# Minibinder variants against a Clostridium BppU N-terminal domain-containing protein

The binder covered a surface made mostly of β-strands on a BppU N-terminal domain-containing protein from Clostridium. Aromatic and aliphatic side chains lay exposed there among polar and charged ones, flanked by a tyrosine-bearing loop and the end of the chain. All structures and effects described here were computed, not measured, with each outcome drawn from a comparison of predicted interfaces.

Target sequence, possibly one domain of the protein: MLEEYKYEIVNNNQNYNILKITITNNTVCDYVTINIYDLTDGESILVFQNQYYITPCSTKVIFFPLVINNYDDYRIIENFQVTYAAQSPCTQVSTMILYDAQLNDF

Starting design, a helical minibinder of 82 residues: NPQEAAVARLRAEFRRDLEVLGATEEDQALSMRSFDNFVEIARDEDGAELAGYVSDRLMAMRQVVIAYTDDPDIRAYFERAQ

Folding the sequences together gives this model.
């Protein structure tokens, strides 16, 4: 049975435009599902889901752009939630939000 | 280099996605510049994982379009591309 751990980042009002997610497990291989939800307007909208295979003593990094651009609307995701599901309780997931001015042109 | 070859294929996919979205030549140029800047960030993080980082970015953009588009033809196109 997959164990689910919820991880919430509530506010991005500094306009950071990159979410960096880091996955580690120092003891066993694992499959980790990452979900990212946009919480804008009080609704939870799934904007990213993927599964990653990790090996012991390695680090898996995911970069997610916090930018919505449909060419009739541009905004940075200001409120979002990251959740993950893993088979091992030893799997650790951490997040960092970053700013790169060169990516604002997207 | 297989990483760079994979990135080149993903880059071509991204440009085709922009055309489907109806992006103007100017918007395509800006978006391709931003894509290329991301490739440099990803390469600096870990060149051995480069194609995976770029694939994740393309997947994220496609999922965002699916989540927010009001056009059922665009939604269907990107759902099939998944």
């Amino acid at each position: 049975m997959l164990e689910e751990y919820k991880y919430e980042i509530v506010n991005n009002n500094q306009n950071y435009n990159i979410l960096k997610i880091t996955i580690t497990n120092n003891t066993v291989c694992d499959y980790v599902t990452i979900n990212i939800y946009d919480l804008t307007d009080g609704e939870s909208i799934l904007v990213f889901q993927n599964q990653y295979y990790i090996t012991p003593c390695s680090t898996k990094v995911i970069f997610f752009p916090l930018v919505i651009n449909n060419y009739d609307d541009y905004r940075i995701i200001e409120n979002f939630q990251v959740t993950y599901a893993a088979q091992s309780p030893c799997t650790q997931v951490s997040t960092m939000i970053l700013y790169d001015a060169q990516l604002n042109d997207f | 280099n297989p990483q760079e070859a994979a990135v080149a294929r993903l880059r071509a996919e991204f440009r085709r996605d922009l055309e489907v979205l109806g992006a103007t030549e100017e918007d395509q140029a800006l978006s391709m510049r931003s894509f290329d800047n991301f490739v440099e960030i990803a390469r600096d993080e870990d060149g051995a994982e480069l194609a995976g980082y770029v694939s994740d970015r393309l997947m994220a953009m496609r999922q965002v379009v699916i989540a927010y588009t009001d056009d059922p033809d665009i939604r269907a196109y990107f759902e099939r591309a998944q």

Binder helices 2 and 3 supplied most of the starting contacts, while helix 1 reached target Y71. Each mutant was built on and compared with the current lead, initially the starting design. All mutations were in the binder.

## 1. I41H+Y53E

I41H+Y53E was predicted to weaken binding greatly. Binder I41 in helix 2 had rested against target D100 and L103, and binder Y53 in helix 3 against target V61 and F63. The mutant could not be placed reliably. More polar side chains probably suited these largely nonpolar patches poorly, though neither mutation was tested alone.

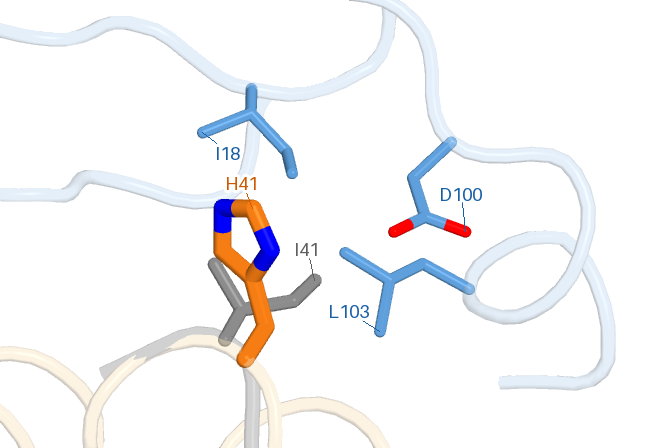
I41H laid onto the earlier pose, with the old side chain in gray, the new one in orange and target I18, D100 and L103 in blue. Here and below, any dashes link polar atoms that lie close in one sampled model; the discussion ignores those that don't recur across predictions.

## 2. Y53H+M61T

The Y53H+M61T mutant was expected to be a weaker binder. Histidine offered a smaller, more polar ring where binder Y53 had covered target V61 and F63. Binder M61, also in helix 3, had no consistent partner. Poorer packing at position 53 was plausible, but the mutant's binding geometry was uncertain and M61T may have contributed.

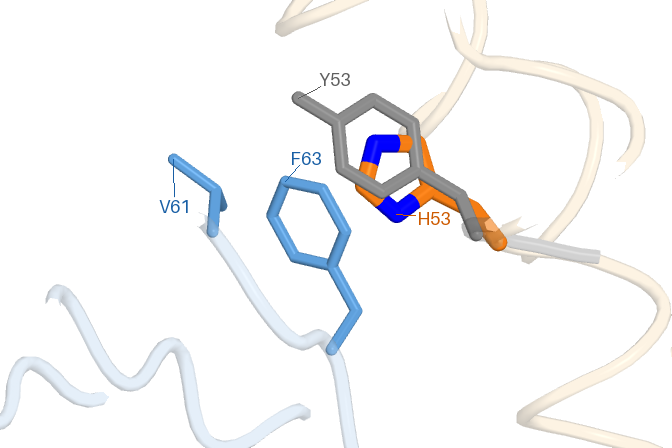
Y53H beside target V61 and F63.

## 3. E26R

E26R was predicted to diminish binding sharply. Binder E26 in helix 2 had made no lasting contact with the target, yet reversing its charge left no dependable model of the complex. The contacts did not explain this result.

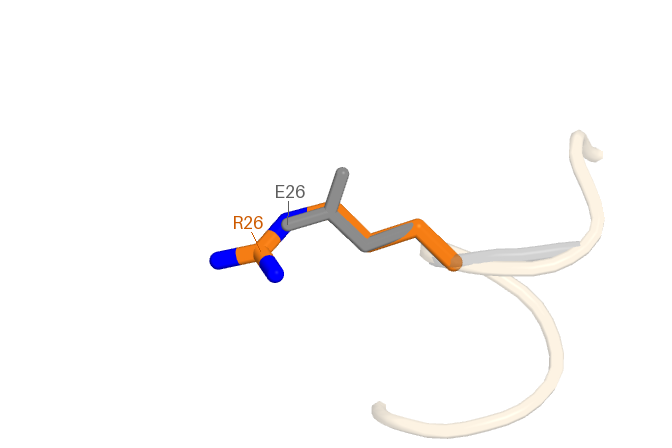
E26R laid onto the earlier pose, with no target residue near enough to draw.

## 4. D56F+A67W

With D56F+A67W, a much weaker binder was expected. In helix 3, binder D56 had hydrogen-bonded to target N50 and Y52, while binder A67 had grazed target I45, L46 and V47. No clear binding arrangement emerged for the mutant. Phenylalanine could not supply those hydrogen bonds, and tryptophan may have crowded the target strand; either could account for the loss.

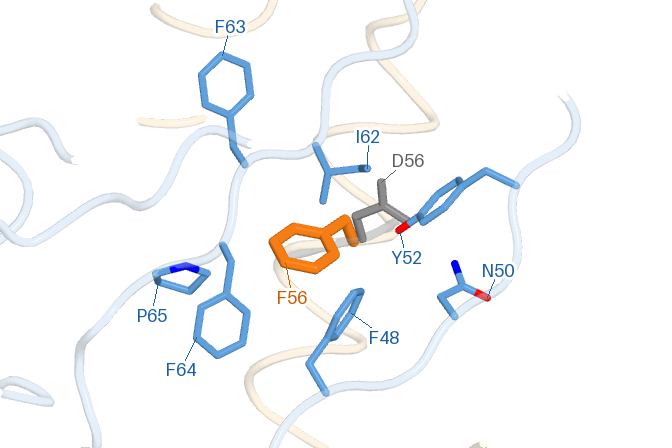
D56F overlaid on the earlier pose among target F48, N50, Y52 and I62 to P65.

## 5. Y68R

Y68R was predicted to weaken binding severely. Binder Y68 in helix 3 had done two jobs, hydrogen-bonding to target D38 and R75 while lying against target I45, V47 and I68. Arginine could in principle pair with the aspartate, but the mutant found no convincing position. A flexible, charged side chain was probably a poor substitute for the ring on this nonpolar patch.

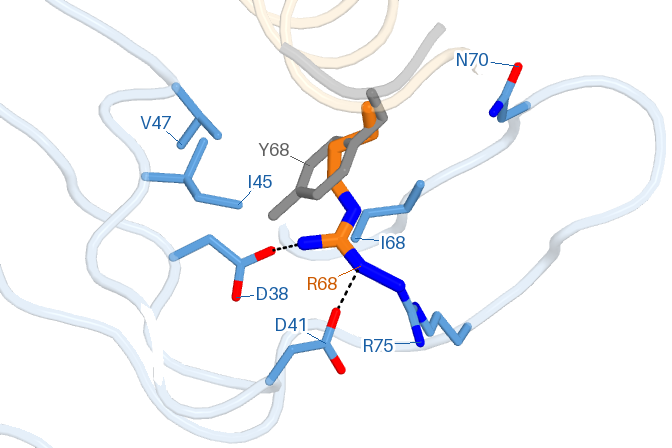
Y68R with target D38, D41, I45, V47, I68, N70 and R75.

## 6. F38R+E45W

F38R+E45W was expected to give a far weaker binder. In helix 2, binder F38 had nestled against target F63 and L103, and binder E45 had formed a salt bridge with target K20. The mutations put a charge at a hydrophobic contact and removed one from an ion pair. Both were plausible liabilities, although the new contacts could not be established.

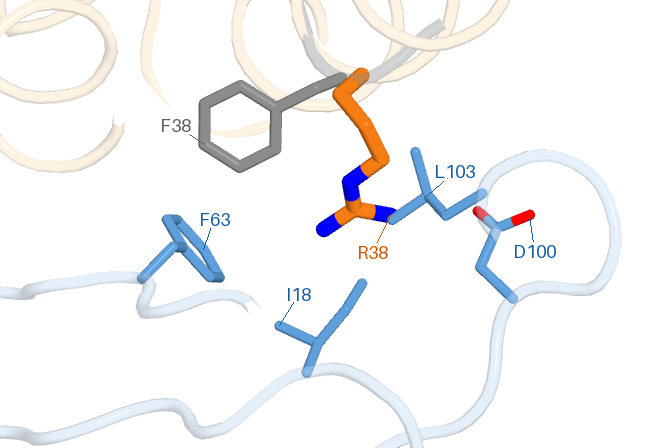
F38R superimposed on the earlier pose near target I18, F63, D100 and L103.

## 7. A60G

A60G was predicted to diminish binding. Binder A60 in helix 3 had sat against target F48, F64 and P65, and without its methyl group the binder's placement became uncertain. In this sequence background, the lost packing or glycine's greater flexibility may have unsettled the helix on the target.

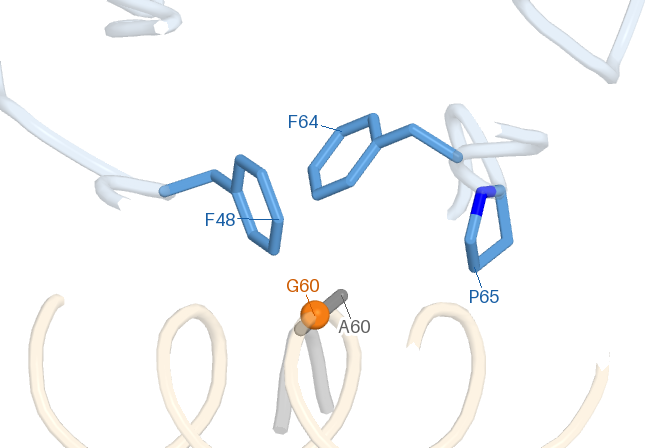
A60G next to target F48, F64 and P65.

## 8. N37T+E45Q+Y53V

The triple mutant N37T+E45Q+Y53V was expected to bind much more weakly. Binder N37 in helix 2 had hydrogen-bonded to the backbone of target Q102. E45Q removed the charge that paired with target K20, and Y53V removed the ring over target V61 and F63. With no trustworthy complex to inspect, the loss could not be assigned to any one change.

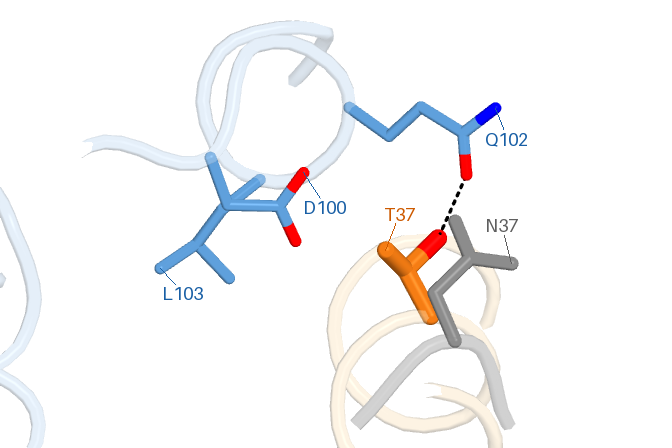
N37T beside target D100, Q102 and L103.

## 9. R33V+D56V

R33V+D56V was predicted to diminish binding greatly. Valine could replace neither the salt bridge from binder R33 in helix 2 to target D105 nor the hydrogen bonds from binder D56 to target N50 and Y52. Its β-branched shape may also have strained both helices. How the mutant would sit on the target remained unresolved.

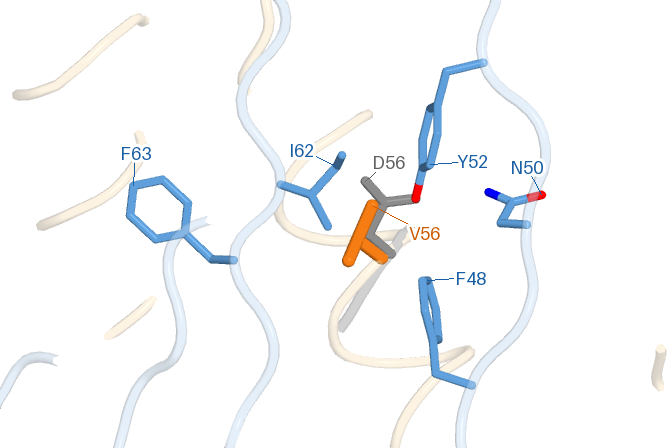
D56V laid onto the earlier pose near target F48, N50, Y52, I62 and F63.

## 10. Y68F

Y68F was expected to make a far weaker binder. The mutation removed only the hydroxyl that had bonded to target D38 and R75, yet the complex was no longer well defined. This suggested that a ring alone was insufficient at binder position 68 and that the polar tip helped to anchor helix 3.

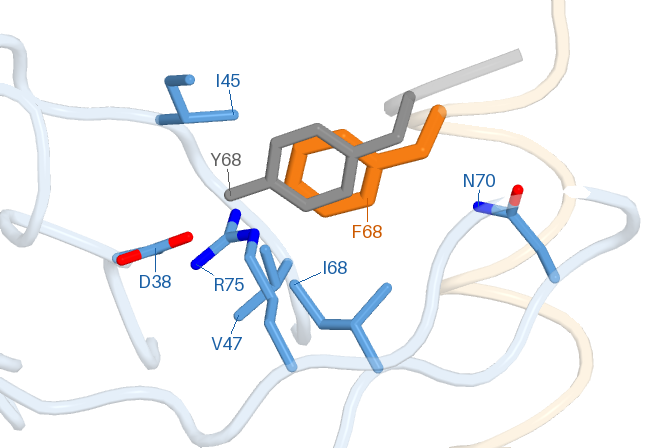
Y68F among target D38, I45, V47, I68, N70 and R75.

## 11. R33W+S34K+D56L

R33W+S34K+D56L was predicted to weaken binding substantially. As in mutant 9, the polar contacts of binder R33 and D56 were given up. Lysine also added length and charge in helix 2, where binder S34 had only brushed target L103 and D105. The mutant had no reliable orientation, and the effects could not be separated.

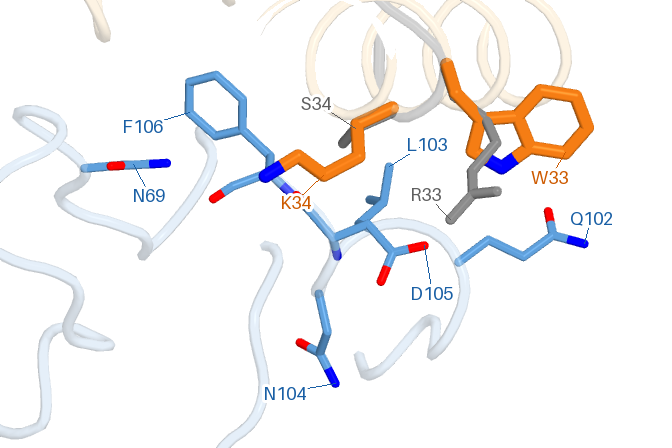
R33W and S34K overlaid on the earlier pose with target N69 and Q102 to F106.

## 12. D27N+M61F

D27N+M61F was predicted to boost binding greatly, and the mutant became the current lead. Binder D27 in helix 2 had leaned on target Y71. The new N27 only skimmed target N69 to Y74, and binder F61 lightly touched target N69.

The larger change was a shift of the whole binder. Its T24 gained a backbone-to-backbone hydrogen bond with target Y71, its L30 met target Y74, and its S31 bonded to target N69. In exchange, binder L21 left target Y71, binder R33 lost its salt bridge to target D105, and binder N37 lost its bond to the backbone of target Q102. Removing a negative charge near target D72 and D73 may have favored the shift, as may the added ring, but neither mutation was isolated.

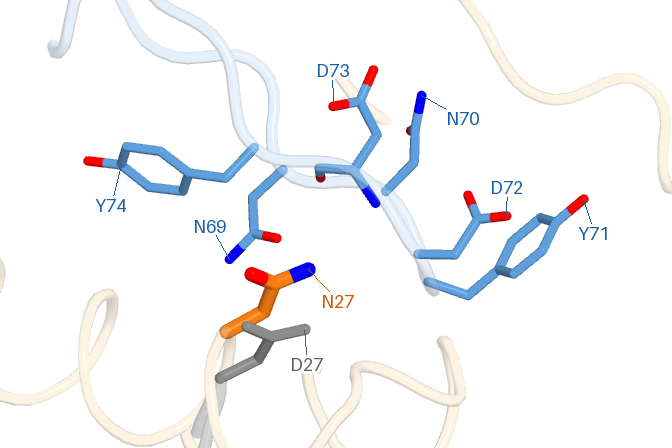
D27N near target N69 to Y74, with the old binder laid onto the new pose.

## 13. N27Y+L30F+Y68N

Compared with the new lead, N27Y+L30F+Y68N was expected to be a much weaker binder. Bulky rings replaced binder N27, beside the target loop, and binder L30, which had contacted target Y74 and F106. Asparagine at binder position 68 was probably too short to bond to target D38 while covering target I45, V47 and I68. That reading fitted the other Y68 mutants, but this mutant could not be positioned with confidence.

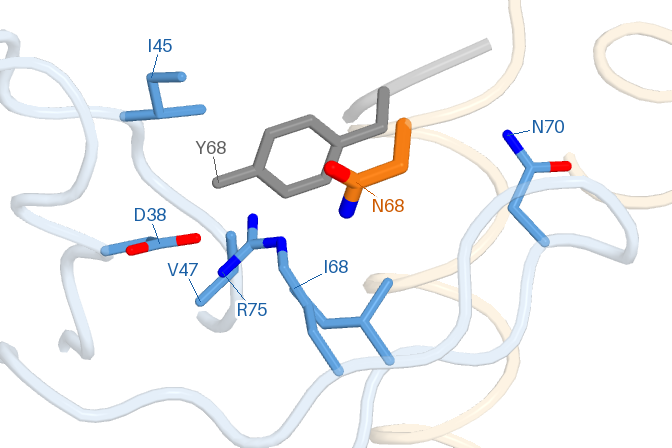
Y68N with target D38, I45, V47, I68, N70 and R75.

## 14. A60G

Made on the D27N+M61F lead, A60G was predicted to strengthen binding and was carried forward. Alanine had pressed against target F48, F64 and P65, whereas glycine hardly reached them, so no new contact explained the gain. The same mutation had been unfavorable in mutant 7. Its effect apparently depended on the background, perhaps because the shifted helix fitted better with a little extra room.

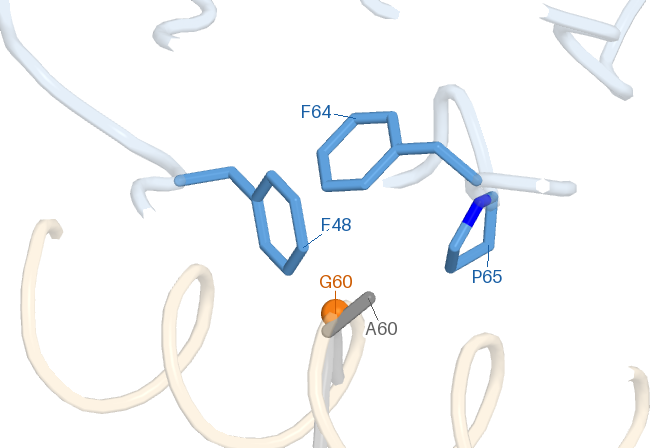
A60G facing target F48, F64 and P65.

## 15. L18S

L18S was predicted to diminish binding steeply. Binder position 18 in helix 1 had only marginal contact, with target N69 before and target Y71 after. Elsewhere, binder T24 lost its backbone bond to target Y71 and its packing against target D72, and binder R33 left target F106. New contacts from binder L21 to target Y71 and from binder D56 to target Y52 did not compensate. Leucine may have acted indirectly, by supporting the binder loop that carried T24.

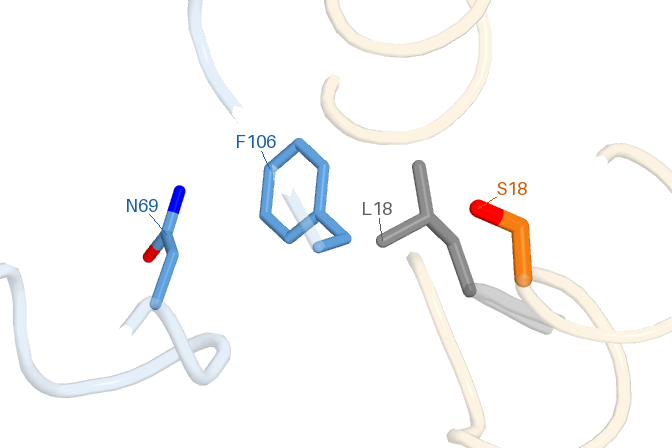
L18S with target N69 and F106.

## 16. F61S+A67I

A far weaker binder was expected from F61S+A67I. Binder F61 had been in light contact with target P65 and N69, and binder A67 had fitted against target V47. The mutant yielded no credible complex. Isoleucine may have been too bulky, as suspected for tryptophan in mutant 4, or the loss of the ring at position 61 may have mattered.

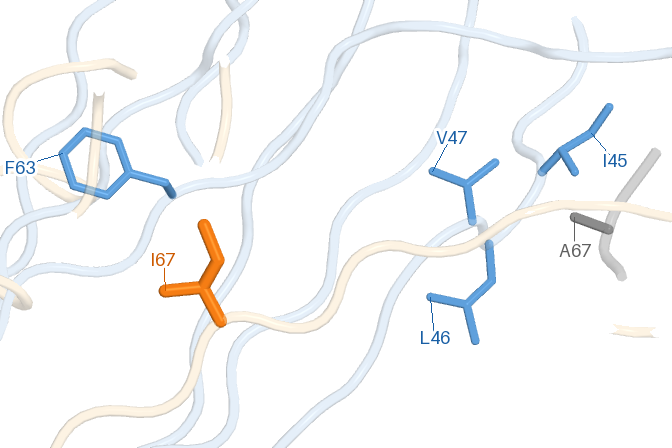
A67I superimposed on the earlier pose near target I45, L46, V47 and F63.

## 17. Y68R

On the current lead, Y68R was again predicted to weaken binding greatly. This time the arginine formed salt bridges with target D38 and D41 and still touched target I68. However, it no longer covered target I45 and V47, and it lay close to the like charge of target R75. Binder N27 also lost its bond to the backbone of target Y71, while binder I41 and V64 gained packing against target F63 and V47, respectively. The new ion pairs apparently could not make up for tyrosine's fit.

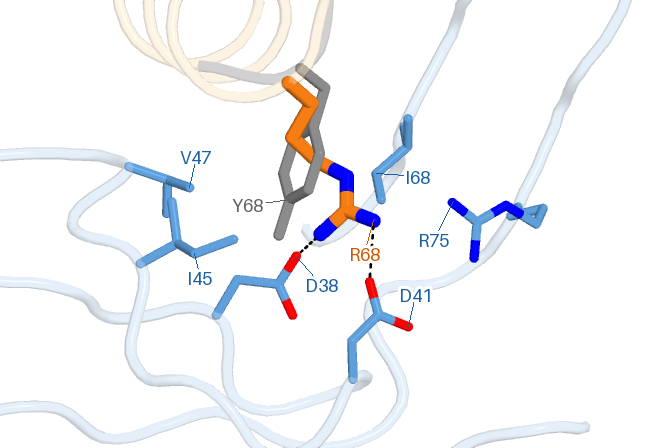
Y68R among target D38, D41, I45, V47, I68 and R75.

## 18. N27I+Y68I

N27I+Y68I was expected to bind far more weakly. In the current lead, binder N27 had hydrogen-bonded to the backbone of target N70 and Y71, which isoleucine merely brushed. The isoleucine at binder position 68 met target N70 instead of target D38, I45, V47 and I68. Nonpolar bulk seemed an inadequate replacement for these hydrogen-bonding side chains, though the share of each was unknown.

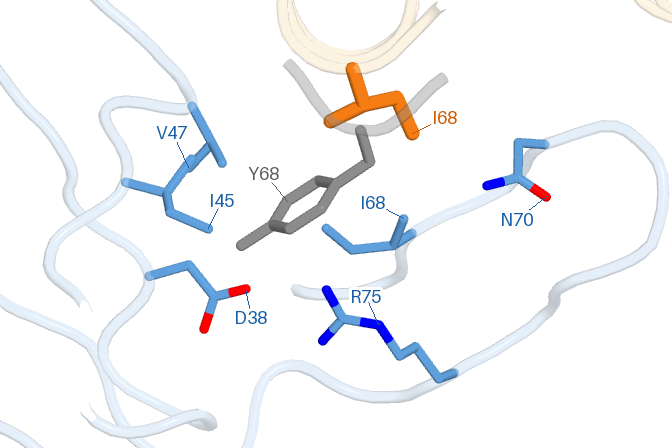
Y68I with target D38, I45, V47, I68, N70 and R75.

## 19. L30R+R57W+M59E

L30R+R57W+M59E was predicted to boost binding, and all three mutations were kept. Binder R30 retained leucine's contacts with target Y74 and F106, though not with target L103. In helix 3, binder W57 kept arginine's contact with target P65 and added both packing and a backbone-to-backbone hydrogen bond with target F63. Binder E59 traded methionine's packing against target F48 and N50 for a hydrogen bond to that asparagine, and binder N27 gained a bond to the backbone of target D73. Broader aromatic coverage was a plausible benefit, but no single mutation could be credited.

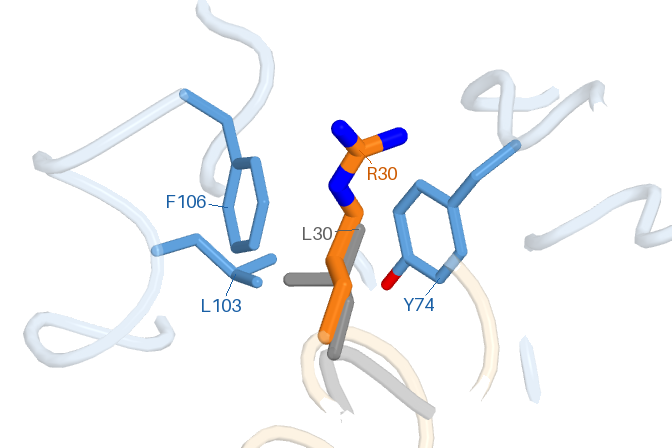
L30R beside target Y74, L103 and F106.

## The best design

The best design carried D27N+L30R+R57W+M59E+A60G+M61F and was expected to be a much stronger binder than the starting design.

Its sequence: NPQEAAVARLRAEFRRDLEVLGATEENQARSMRSFDNFVEIARDEDGAELAGYVSDWLEGFRQVVIAYTDDPDIRAYFERAQ

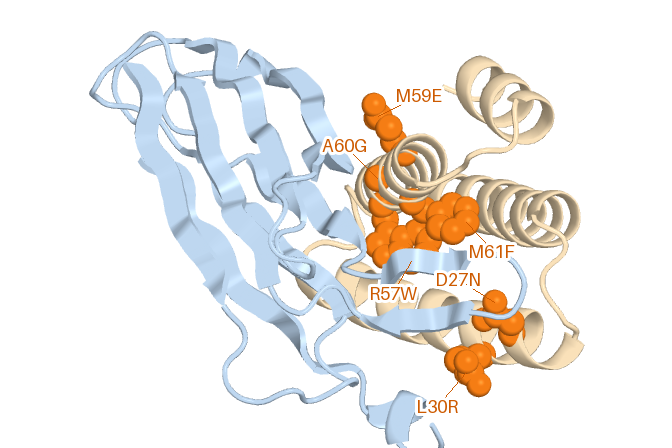
The whole final complex, with the target in pale blue, the binder in pale orange and side chains that differ from the start as orange spheres.

## What this target wanted from a binder

The predictions most clearly favored tyrosine at binder position 68, with its ring over target I45, V47 and I68 and its hydroxyl bonded to target D38. The best design also gathered aromatic side chains at binder positions 38, 53 and 57 around target F63. It kept small residues where helix 3 ran close to the strands: alanine at 67 and glycine at 60, the latter favored only with D27N+M61F present.

Around this core, the favored design matched polar groups. Binder N27 and S31 bonded to target N69, binder S34 and N37 to target D100, and binder E59 to target N50, while binder E45 paired with target K20. Binder R30 lay against target Y74 and F106, and binder F61 against target N69. Support for these choices came from combined mutations or modelled contacts, so it was less direct than for Y68.

The predictions argued against replacing Y68, even with phenylalanine or a salt-bridging arginine. They also disfavored combinations that put charges at binder positions 38 or 53, hydrophobic residues at 56, or bulk at 67. Positions with little target contact were not free to vary either, since L18S and E26R were each predicted to weaken binding greatly.